Minibinder variants against a Paraburkholderia metal ABC transporter ATPase

The chemical problem at this site was to cover a mixed surface, where a row of strands set hydrophobic side chains among histidines, acids and arginine, without burying polar groups unpaired. The target was a metal ABC transporter ATPase from Paraburkholderia phenazinium, possibly a single domain of it. All structures and effects described here came from a structural model and, though plausible, remained unverified predictions.

Target sequence: MGIHMQITYVGFAGSAQIESAAAVQFVRLERFGHAIAGCHLAIEALRERPALLARVSAASADAIGGMFGPRLLFDARLDLIARDGDLVPVEHCMHADPNVAVRTAFDKAERQLECGAVGARH

Starting binder, 89 residues: ESVVEELLEKRIKEGGRDIDIKVIKLKNGVKVIRVTGPDFSLEVPLPKGSKERSIRNAEKMAKRYYPRDKELAEFLIKKHKELIKEIFQ

This is the structural model for those sequences.
């Protein structure tokens, strides 16, 4: 019983390395094909702008970002597609390393599925 | 991807964008609509027998996938709603 995965990159072009990491993690979900039809993974690159900088002048916030370069955070959002077609979101994960963000999202999905709670939400 | 069959593919130009629309049937019979443009893609599953749940999925996913681009999210919601209504005629 096969399941479907779609990956969407937001704010960056993606990479073969991230795609390979997601494919490795996806194998963990194949054994749950009785409960899900697939999953959809969105990975968004975010330029870190601490909320604290919004309380200083706009010029200072821009200079800090420009001089040190923005730090990238990767937000991995995973949605499971139940066999009836409903979406079951998994708690999303942010990390500076996109491979860690992806792995953590799939860790959470696997735990959710192991508990038999397809409709559980976080 | 274990896609069983592609039910529809349509390419349109809208607002100067080339947009690819696919309706795909998964192995378990669930249909999905995929709308793809130059810098975006959104795939929305269609729960069987429910136009209303399918529209709700489109709204949730567009906002979840493009939370920082309201104009794009609204475009995707509108386009997916149109397609869902056609499928459930």
């Amino acid at each position: 019983m096969g399941i479907h995965m779609q990956i969407t990159y937001v704010g960056f072009a993606g990479s073969a390395q991230i795609e390979s990491a997601a494919a490795v993690q996806f194998v963990r979900l194949e054994r749950f094909g009785h409960a899900i039809a697939g999953c959809h993974l969105a990975i968004e690159a975010l330029r870190e702008r601490p909320a604290l900088l919004a309380r200083v002048s706009a010029a200072s916030a821009d200079a800090i970002g420009g001089m040190f370069g923005p730090r990238l955070l990767f937000d991995a959002r995973l949605d499971l597609i139940a066999r009836d077609g409903d979406l079951v979101p998994v708690e999303h994960c942010m990390h500076a390393d996109p491979n860690v963000a992806v792995r953590t999202a799939f860790d959470k999905a696997e735990r959710q599925l192991e508990c038999g709670a397809v409709g559980a939400r976080h | 991807e274990s896609v069983v069959e592609e039910l529809l593919e349509k390419r349109i130009k809208e607002g100067g964008r080339d947009i690819d629309i696919k309706v795909i049937k998964l192995k378990n019979g669930v249909k999905v609509i995929r709308v793809t443009g130059p810098d975006f893609s959104l795939e929305v599953p269609l729960p069987k027998g429910s136009k209303e749940r399918s529209i709700r999925n489109a709204e949730k996913m567009a906002k979840r996938y493009y939370p920082r681009d309201k104009e794009l999210a609204e475009f995707l919601i509108k386009k997916h709603k149109e397609l869902i209504k056609e499928i459930f005629q």

Each variant was made from and compared with the best design so far, called the baseline. Residues belong to the binder unless marked as the target's.

1. The first variant combined N28G, P38K and P47A, all in loops. Asn28 had hydrogen-bonded to the backbone of target Arg83, Pro47 had rested on target Gly85, and Pro38 had no steady contact. With these introduced, the predicted verdict for binding was improvement, and all three were carried forward. Gly28 and Ala47 only grazed the target and Lys38 stayed clear, but Val30 gained packing on target Ala37 and Arg83, and Lys48 formed a backbone-to-backbone hydrogen bond with target Asp84. More flexible loops may have let these neighbours settle.

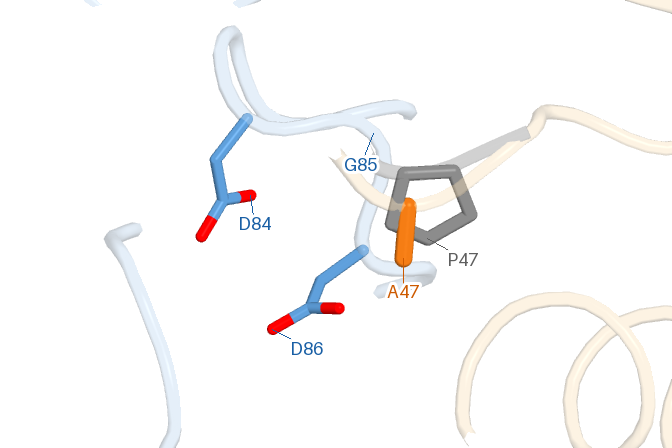
P47A beside target Asp84, Gly85 and Asp86, with the old side chain gray, the new one orange and target residues blue. Dashes in these pictures mark polar contacts in a single prediction; the discussion ignores those that don't recur across predictions.

2. Next came E1M, K48N and M61I. Glu1 had been free, Lys48 had bonded to and packed on target Asp84, and the helix residue Met61 had lain against target His40 and Leu87. The set was expected to weaken the complex and was dropped. Met1 stayed free and Asn48 kept the Asp84 contacts, but Ile61 touched only target Leu87. A shorter, branched side chain probably could not span both partners.

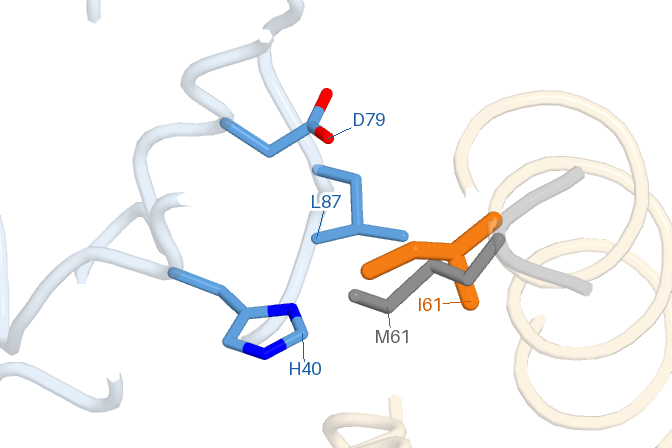
M61I with target His40, Asp79 and Leu87.

3. S2D altered a residue without steady contacts, and Y65L a helix residue packed on target Thr8 and Ala42. The computed verdict was reduced binding, so the baseline stood. Asp2 found no partner, and Leu65 kept the tyrosine's packing and its backbone bond to target Arg77. Val30 left target Gly85, while Arg53 and Asn57 gained contacts. These mixed changes did not explain the loss.

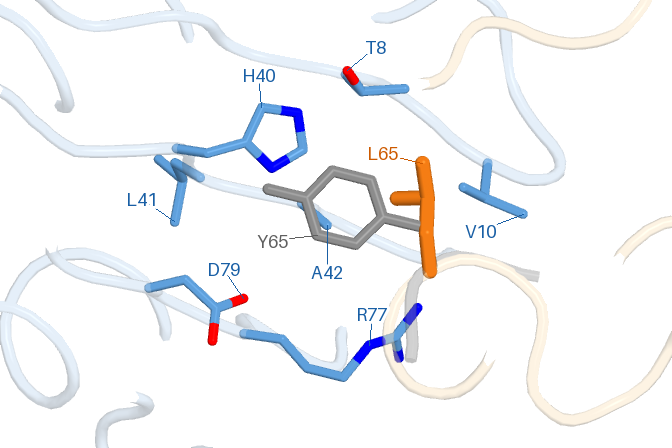
Y65L with target Thr8, His40, Ala42 and Arg77.

4. E1R changed the free terminus, and E43D shortened a strand residue that had hydrogen-bonded to target His4 and His40 and packed on both and on target Gln6. Under this variant, interaction was predicted to be disfavoured, and it was set aside. Arg1 touched nothing steadily, while Asp43 packed on target Gln6 and His40 without hydrogen bonds. Leaving a carboxylate unpaired at the interface may have been the cost.

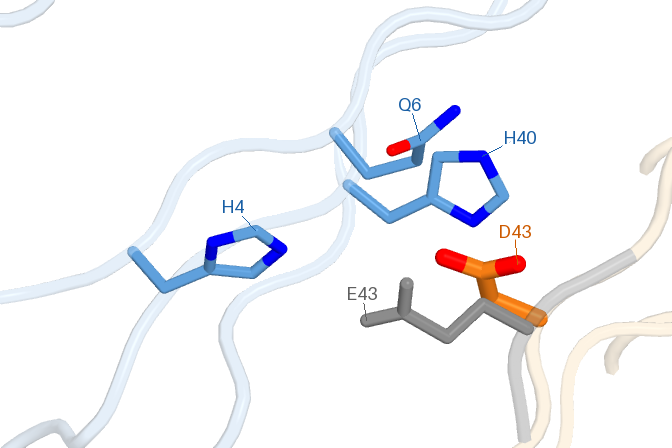
E43D with target His4, Gln6 and His40.

5. E43P replaced the same histidine-bonded glutamate, while Y65L replaced the tyrosine over target Thr8 and Ala42. With both in place, the modelled binder appeared to outbind the baseline and succeeded it. Pro43 packed on target His40 alone, Leu65 touched target Thr8, His40 and Ala42, and Arg34 moved its hydrogen bond from target Gln6 to Thr8. Since Y65L had also been part of variant 3, proline was the likelier contributor, perhaps by covering the histidine without burying a charge.

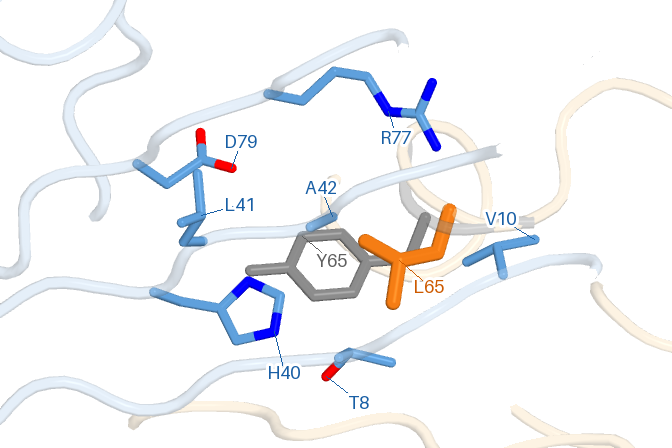
Y65L with target Thr8, His40 and Ala42.

6. This variant carried L26F, L46K and L65Y. Leu26, on a strand, had packed on target His4, Ala37 and Ile81, Leu46 had brushed target Asp84 and Gly85, and Leu65 had covered target Thr8, His40 and Ala42. With these introduced, the predicted verdict was severe impairment, and none was kept. No reliable binding arrangement emerged, so new contacts could not be read. Phenylalanine may have crowded its site, or lysine may have unsettled the loop.

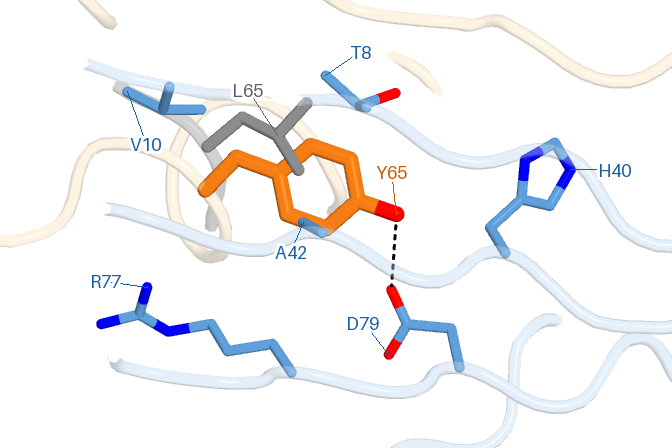
L65Y with target Thr8, His40, Ala42 and Arg77.

7. P43I replaced the proline on target His40, and R68Y a loop arginine salt-bridged to target Glu44. The pair was expected to weaken the complex greatly and was discarded. The binder shifted, with Ile43 on target Gln6 and His40 and Tyr68 on target Val10 and Gly11. Leu26, Arg34 and Arg64 all lost contacts. Losing the charge pair or adding bulk at position 43 could have moved the binder.

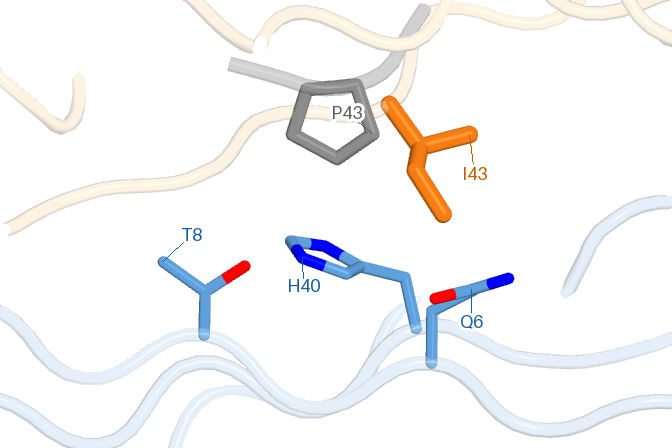
P43I with target Gln6, Thr8 and His40.

8. S2D and R17Y changed two residues that had no steady hold on the target. The computed verdict was improved binding, and both joined the baseline. Tyr17 stayed away, but Asp2 packed on target His4 and hydrogen-bonded to the backbone of target Met5. Lys27 also engaged target Ile3 and His4, and Leu26 traded target Ala37 for Gln6. A closer fit along the target's first strand probably helped, although it depended on context, since Asp2 had made no such contacts in variant 3.

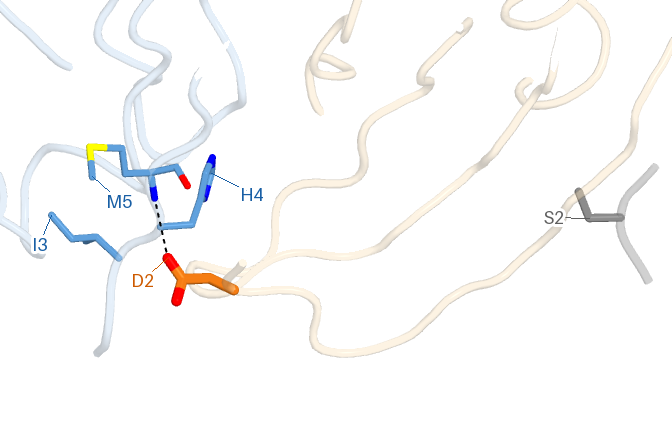
S2D with target Ile3, His4 and Met5, the old binder laid onto the new pose.

9. I24E changed a strand residue with no steady contact, and L65Y restored tyrosine where leucine had touched target Thr8, His40 and Ala42. Under this variant, interaction was predicted to be favoured, and it became the baseline. Glu24 made no steady contact, Tyr65 packed on target Thr8 and Ala42, and Pro43 gained a backbone hydrogen bond to target His40. That bond may have helped, but neither replacement could be credited alone.

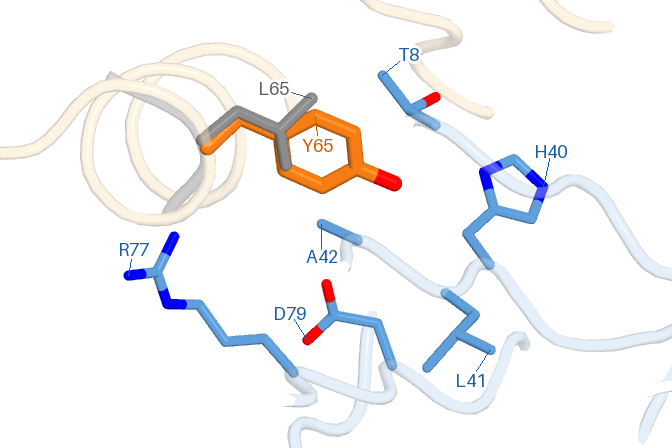
L65Y with target Thr8, His40 and Ala42.

10. P45F enlarged a strand residue resting on target Ile81. K48L replaced the lysine that had held target Asp84 and bonded to the backbone of target Arg83. With both in place, the modelled binder appeared to fall far short of the baseline, which was retained. Phe45 added packing on target His40, and Leu48 held Asp84 but lost the Arg83 bond. Pro43 and Asn57 also lost hydrogen bonds, suggesting that the ring may have pushed the surfaces out of alignment.

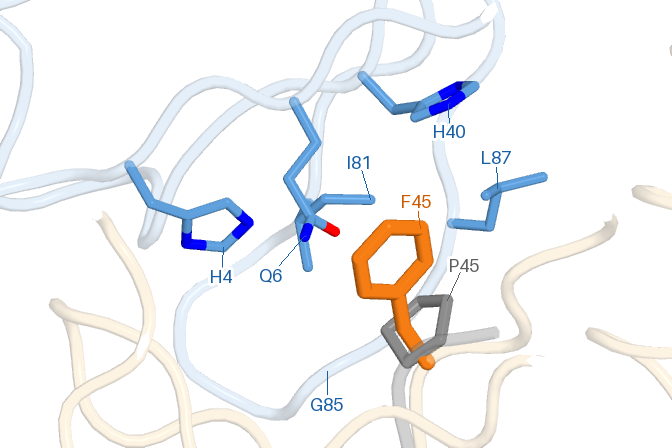
P45F with target His40, Ile81 and Leu87.

11. A47K and R53N were tried together. Ala47 had skimmed the target loop around Asp84, while Arg53, on the helix, had formed salt bridges with target Asp84 and Asp86. With these introduced, the predicted verdict was essentially no change, and the baseline stayed. Asn53 let go, and Lys47 took over both salt bridges. The acidic pair seemed to accept a positive charge from either position.

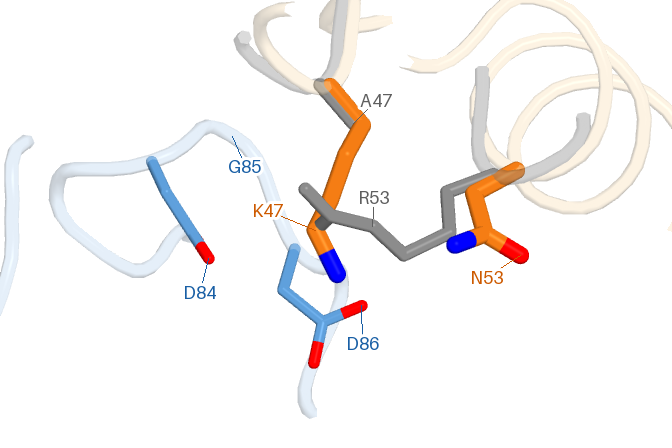
A47K and R53N with target Asp84, Gly85 and Asp86.

12. L46E, Y65R and R68E all introduced new charges. Leu46 had lightly touched target Asp84 and Gly85, Tyr65 had covered target Thr8 and Ala42, and Arg68 had paired with target Glu44. The combination was expected to weaken the complex sharply and was rejected. No dependable placement of the binder was found. Repulsion was plausible, since each new charge lay near a like one on the target: Asp84, Arg77 and Glu44, respectively.

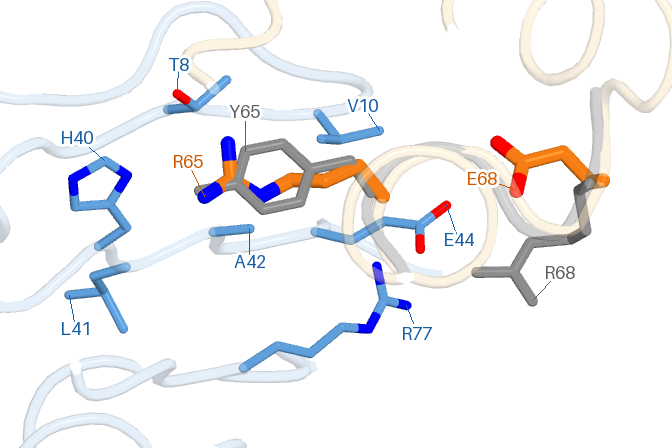
Y65R and R68E with target Thr8, Ala42, Glu44 and Arg77, the variant laid onto the earlier design's pose.

13. L26I altered the leucine on target His4 and Gln6, and P67Y a loop proline that had only grazed target Glu44 and Arg77. The computed verdict was much reduced binding, and neither was adopted. Tyr67 hydrogen-bonded to and packed on target Glu44, but Ile26 touched only target Ala37. Asp2 lost its contacts and Lys27 left target Ile3. Loosening along the target's first strand probably outweighed the new bond.

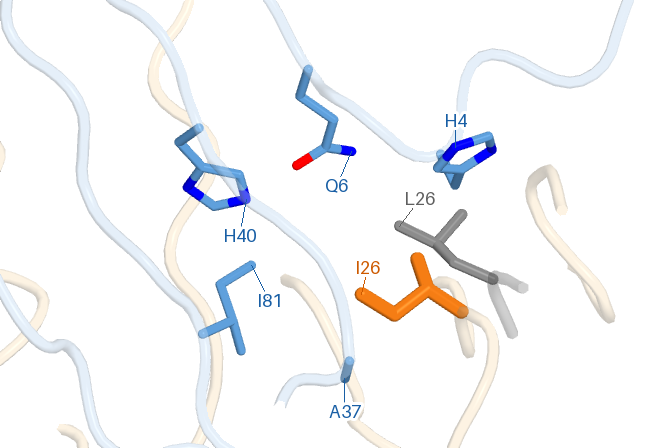
L26I with target His4, Gln6 and Ala37.

14. R64N and Y66V shortened two side chains. Arg64, on the helix, had salt-bridged to target Asp79, packed on target Arg77 and bonded to the backbones of target Leu78 and Val90. Tyr66 had leaned on target Val10. Under this variant, interaction was predicted to be strongly disfavoured, so the baseline held. Asn64 managed only hydrogen bonds to target Asp79 and Arg77, and Val66 lost contact. Both positions probably needed reach, and position 64 a charge too.

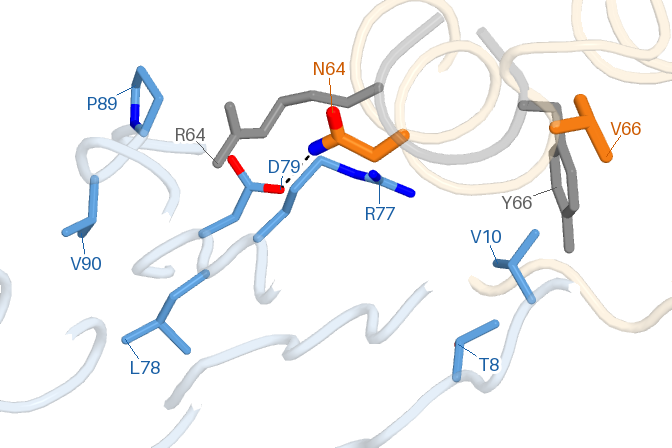
R64N and Y66V with target Val10, Arg77, Leu78, Asp79 and Val90.

15. D2N neutralised the aspartate beside target His4 and Met5, and P43E returned glutamate to the position lying on target His40. With both in place, the modelled binder appeared to underperform the baseline by a wide margin and was not kept. Asn2 preserved its contacts and Glu43 added a hydrogen bond to His40, yet Lys27, Lys48 and Asn57 each lost a contact. Burying an acid may have cost more than its bond returned, though D2N could have contributed.

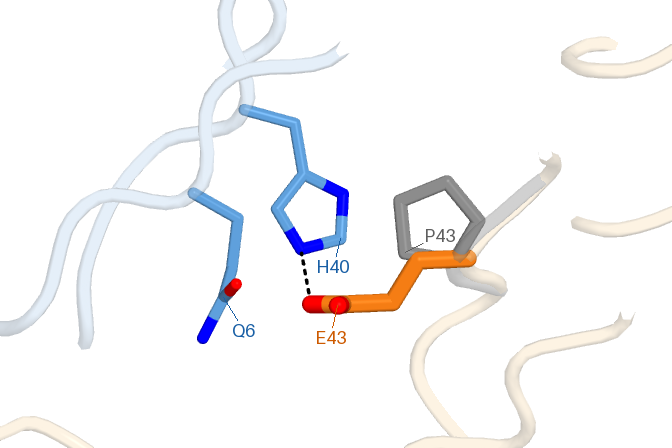
P43E with target Gln6 and His40, the old binder laid onto the new pose.

16. K48A, Y65N and R68A trimmed the residues that had engaged, respectively, target Arg83 and Asp84, target Thr8 and Ala42, and target Glu44. With these introduced, the predicted verdict was heavy impairment, and the baseline was unchanged. Ala48 kept only its backbone bond to target Asp84, Asn65 had just a backbone bond to target Arg77, and Ala68 touched nothing steadily. The combined loss of packing and a salt bridge was the likely cause.

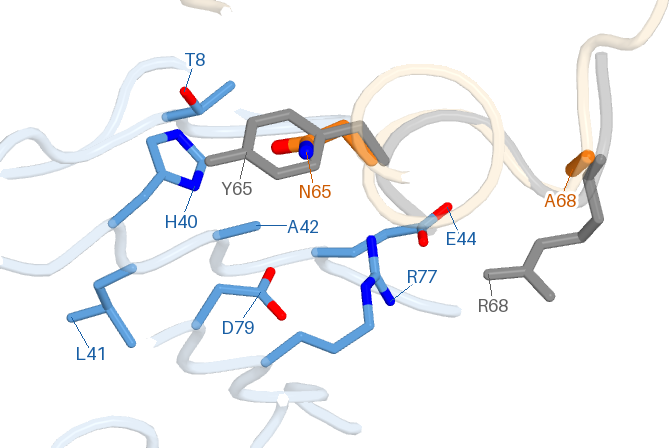
Y65N and R68A with target Thr8, Ala42, Glu44 and Arg77.

Variant 9 was the best overall, with a confidently modelled interface and predicted binding far better than at the start. It carried S2D, R17Y, I24E, N28G, P38K, E43P and P47A.

Final binder: EDVVEELLEKRIKEGGYDIDIKVEKLKGGVKVIRVTGKDFSLPVPLAKGSKERSIRNAEKMAKRYYPRDKELAEFLIKKHKELIKEIFQ

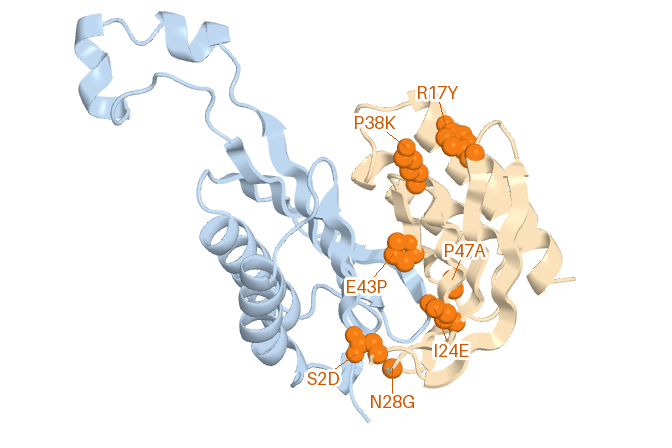
The final complex, with the target pale blue, the binder pale orange and side chains that differ from the start as orange spheres.

Although no replacement was tested alone, the predictions favoured hydrophobic cover across the target's strands: Leu26 on target His4 and Gln6, compact prolines at 43 and 45 on target His40 and Ile81, Met61 spanning target His40 and Leu87, tyrosine or leucine at 65 over target Thr8 and Ala42, and Tyr66 on target Val10. Around this, they favoured long positive side chains: Arg64 for target Asp79, Arg68 for target Glu44, Lys48 by target Arg83 and Asp84, and Arg53 or Lys47 for target Asp84 and Asp86. Asp2, Lys27 and Gly28 held the target's N-terminal stretch. The changes to avoid, going by the variants that contained them, were charge at 46, extra bulk at 26 or 45, branching next to the backbone at 26, 43 or 61, a return to an acid at 43, and short side chains at 64, 65, 66 or 68.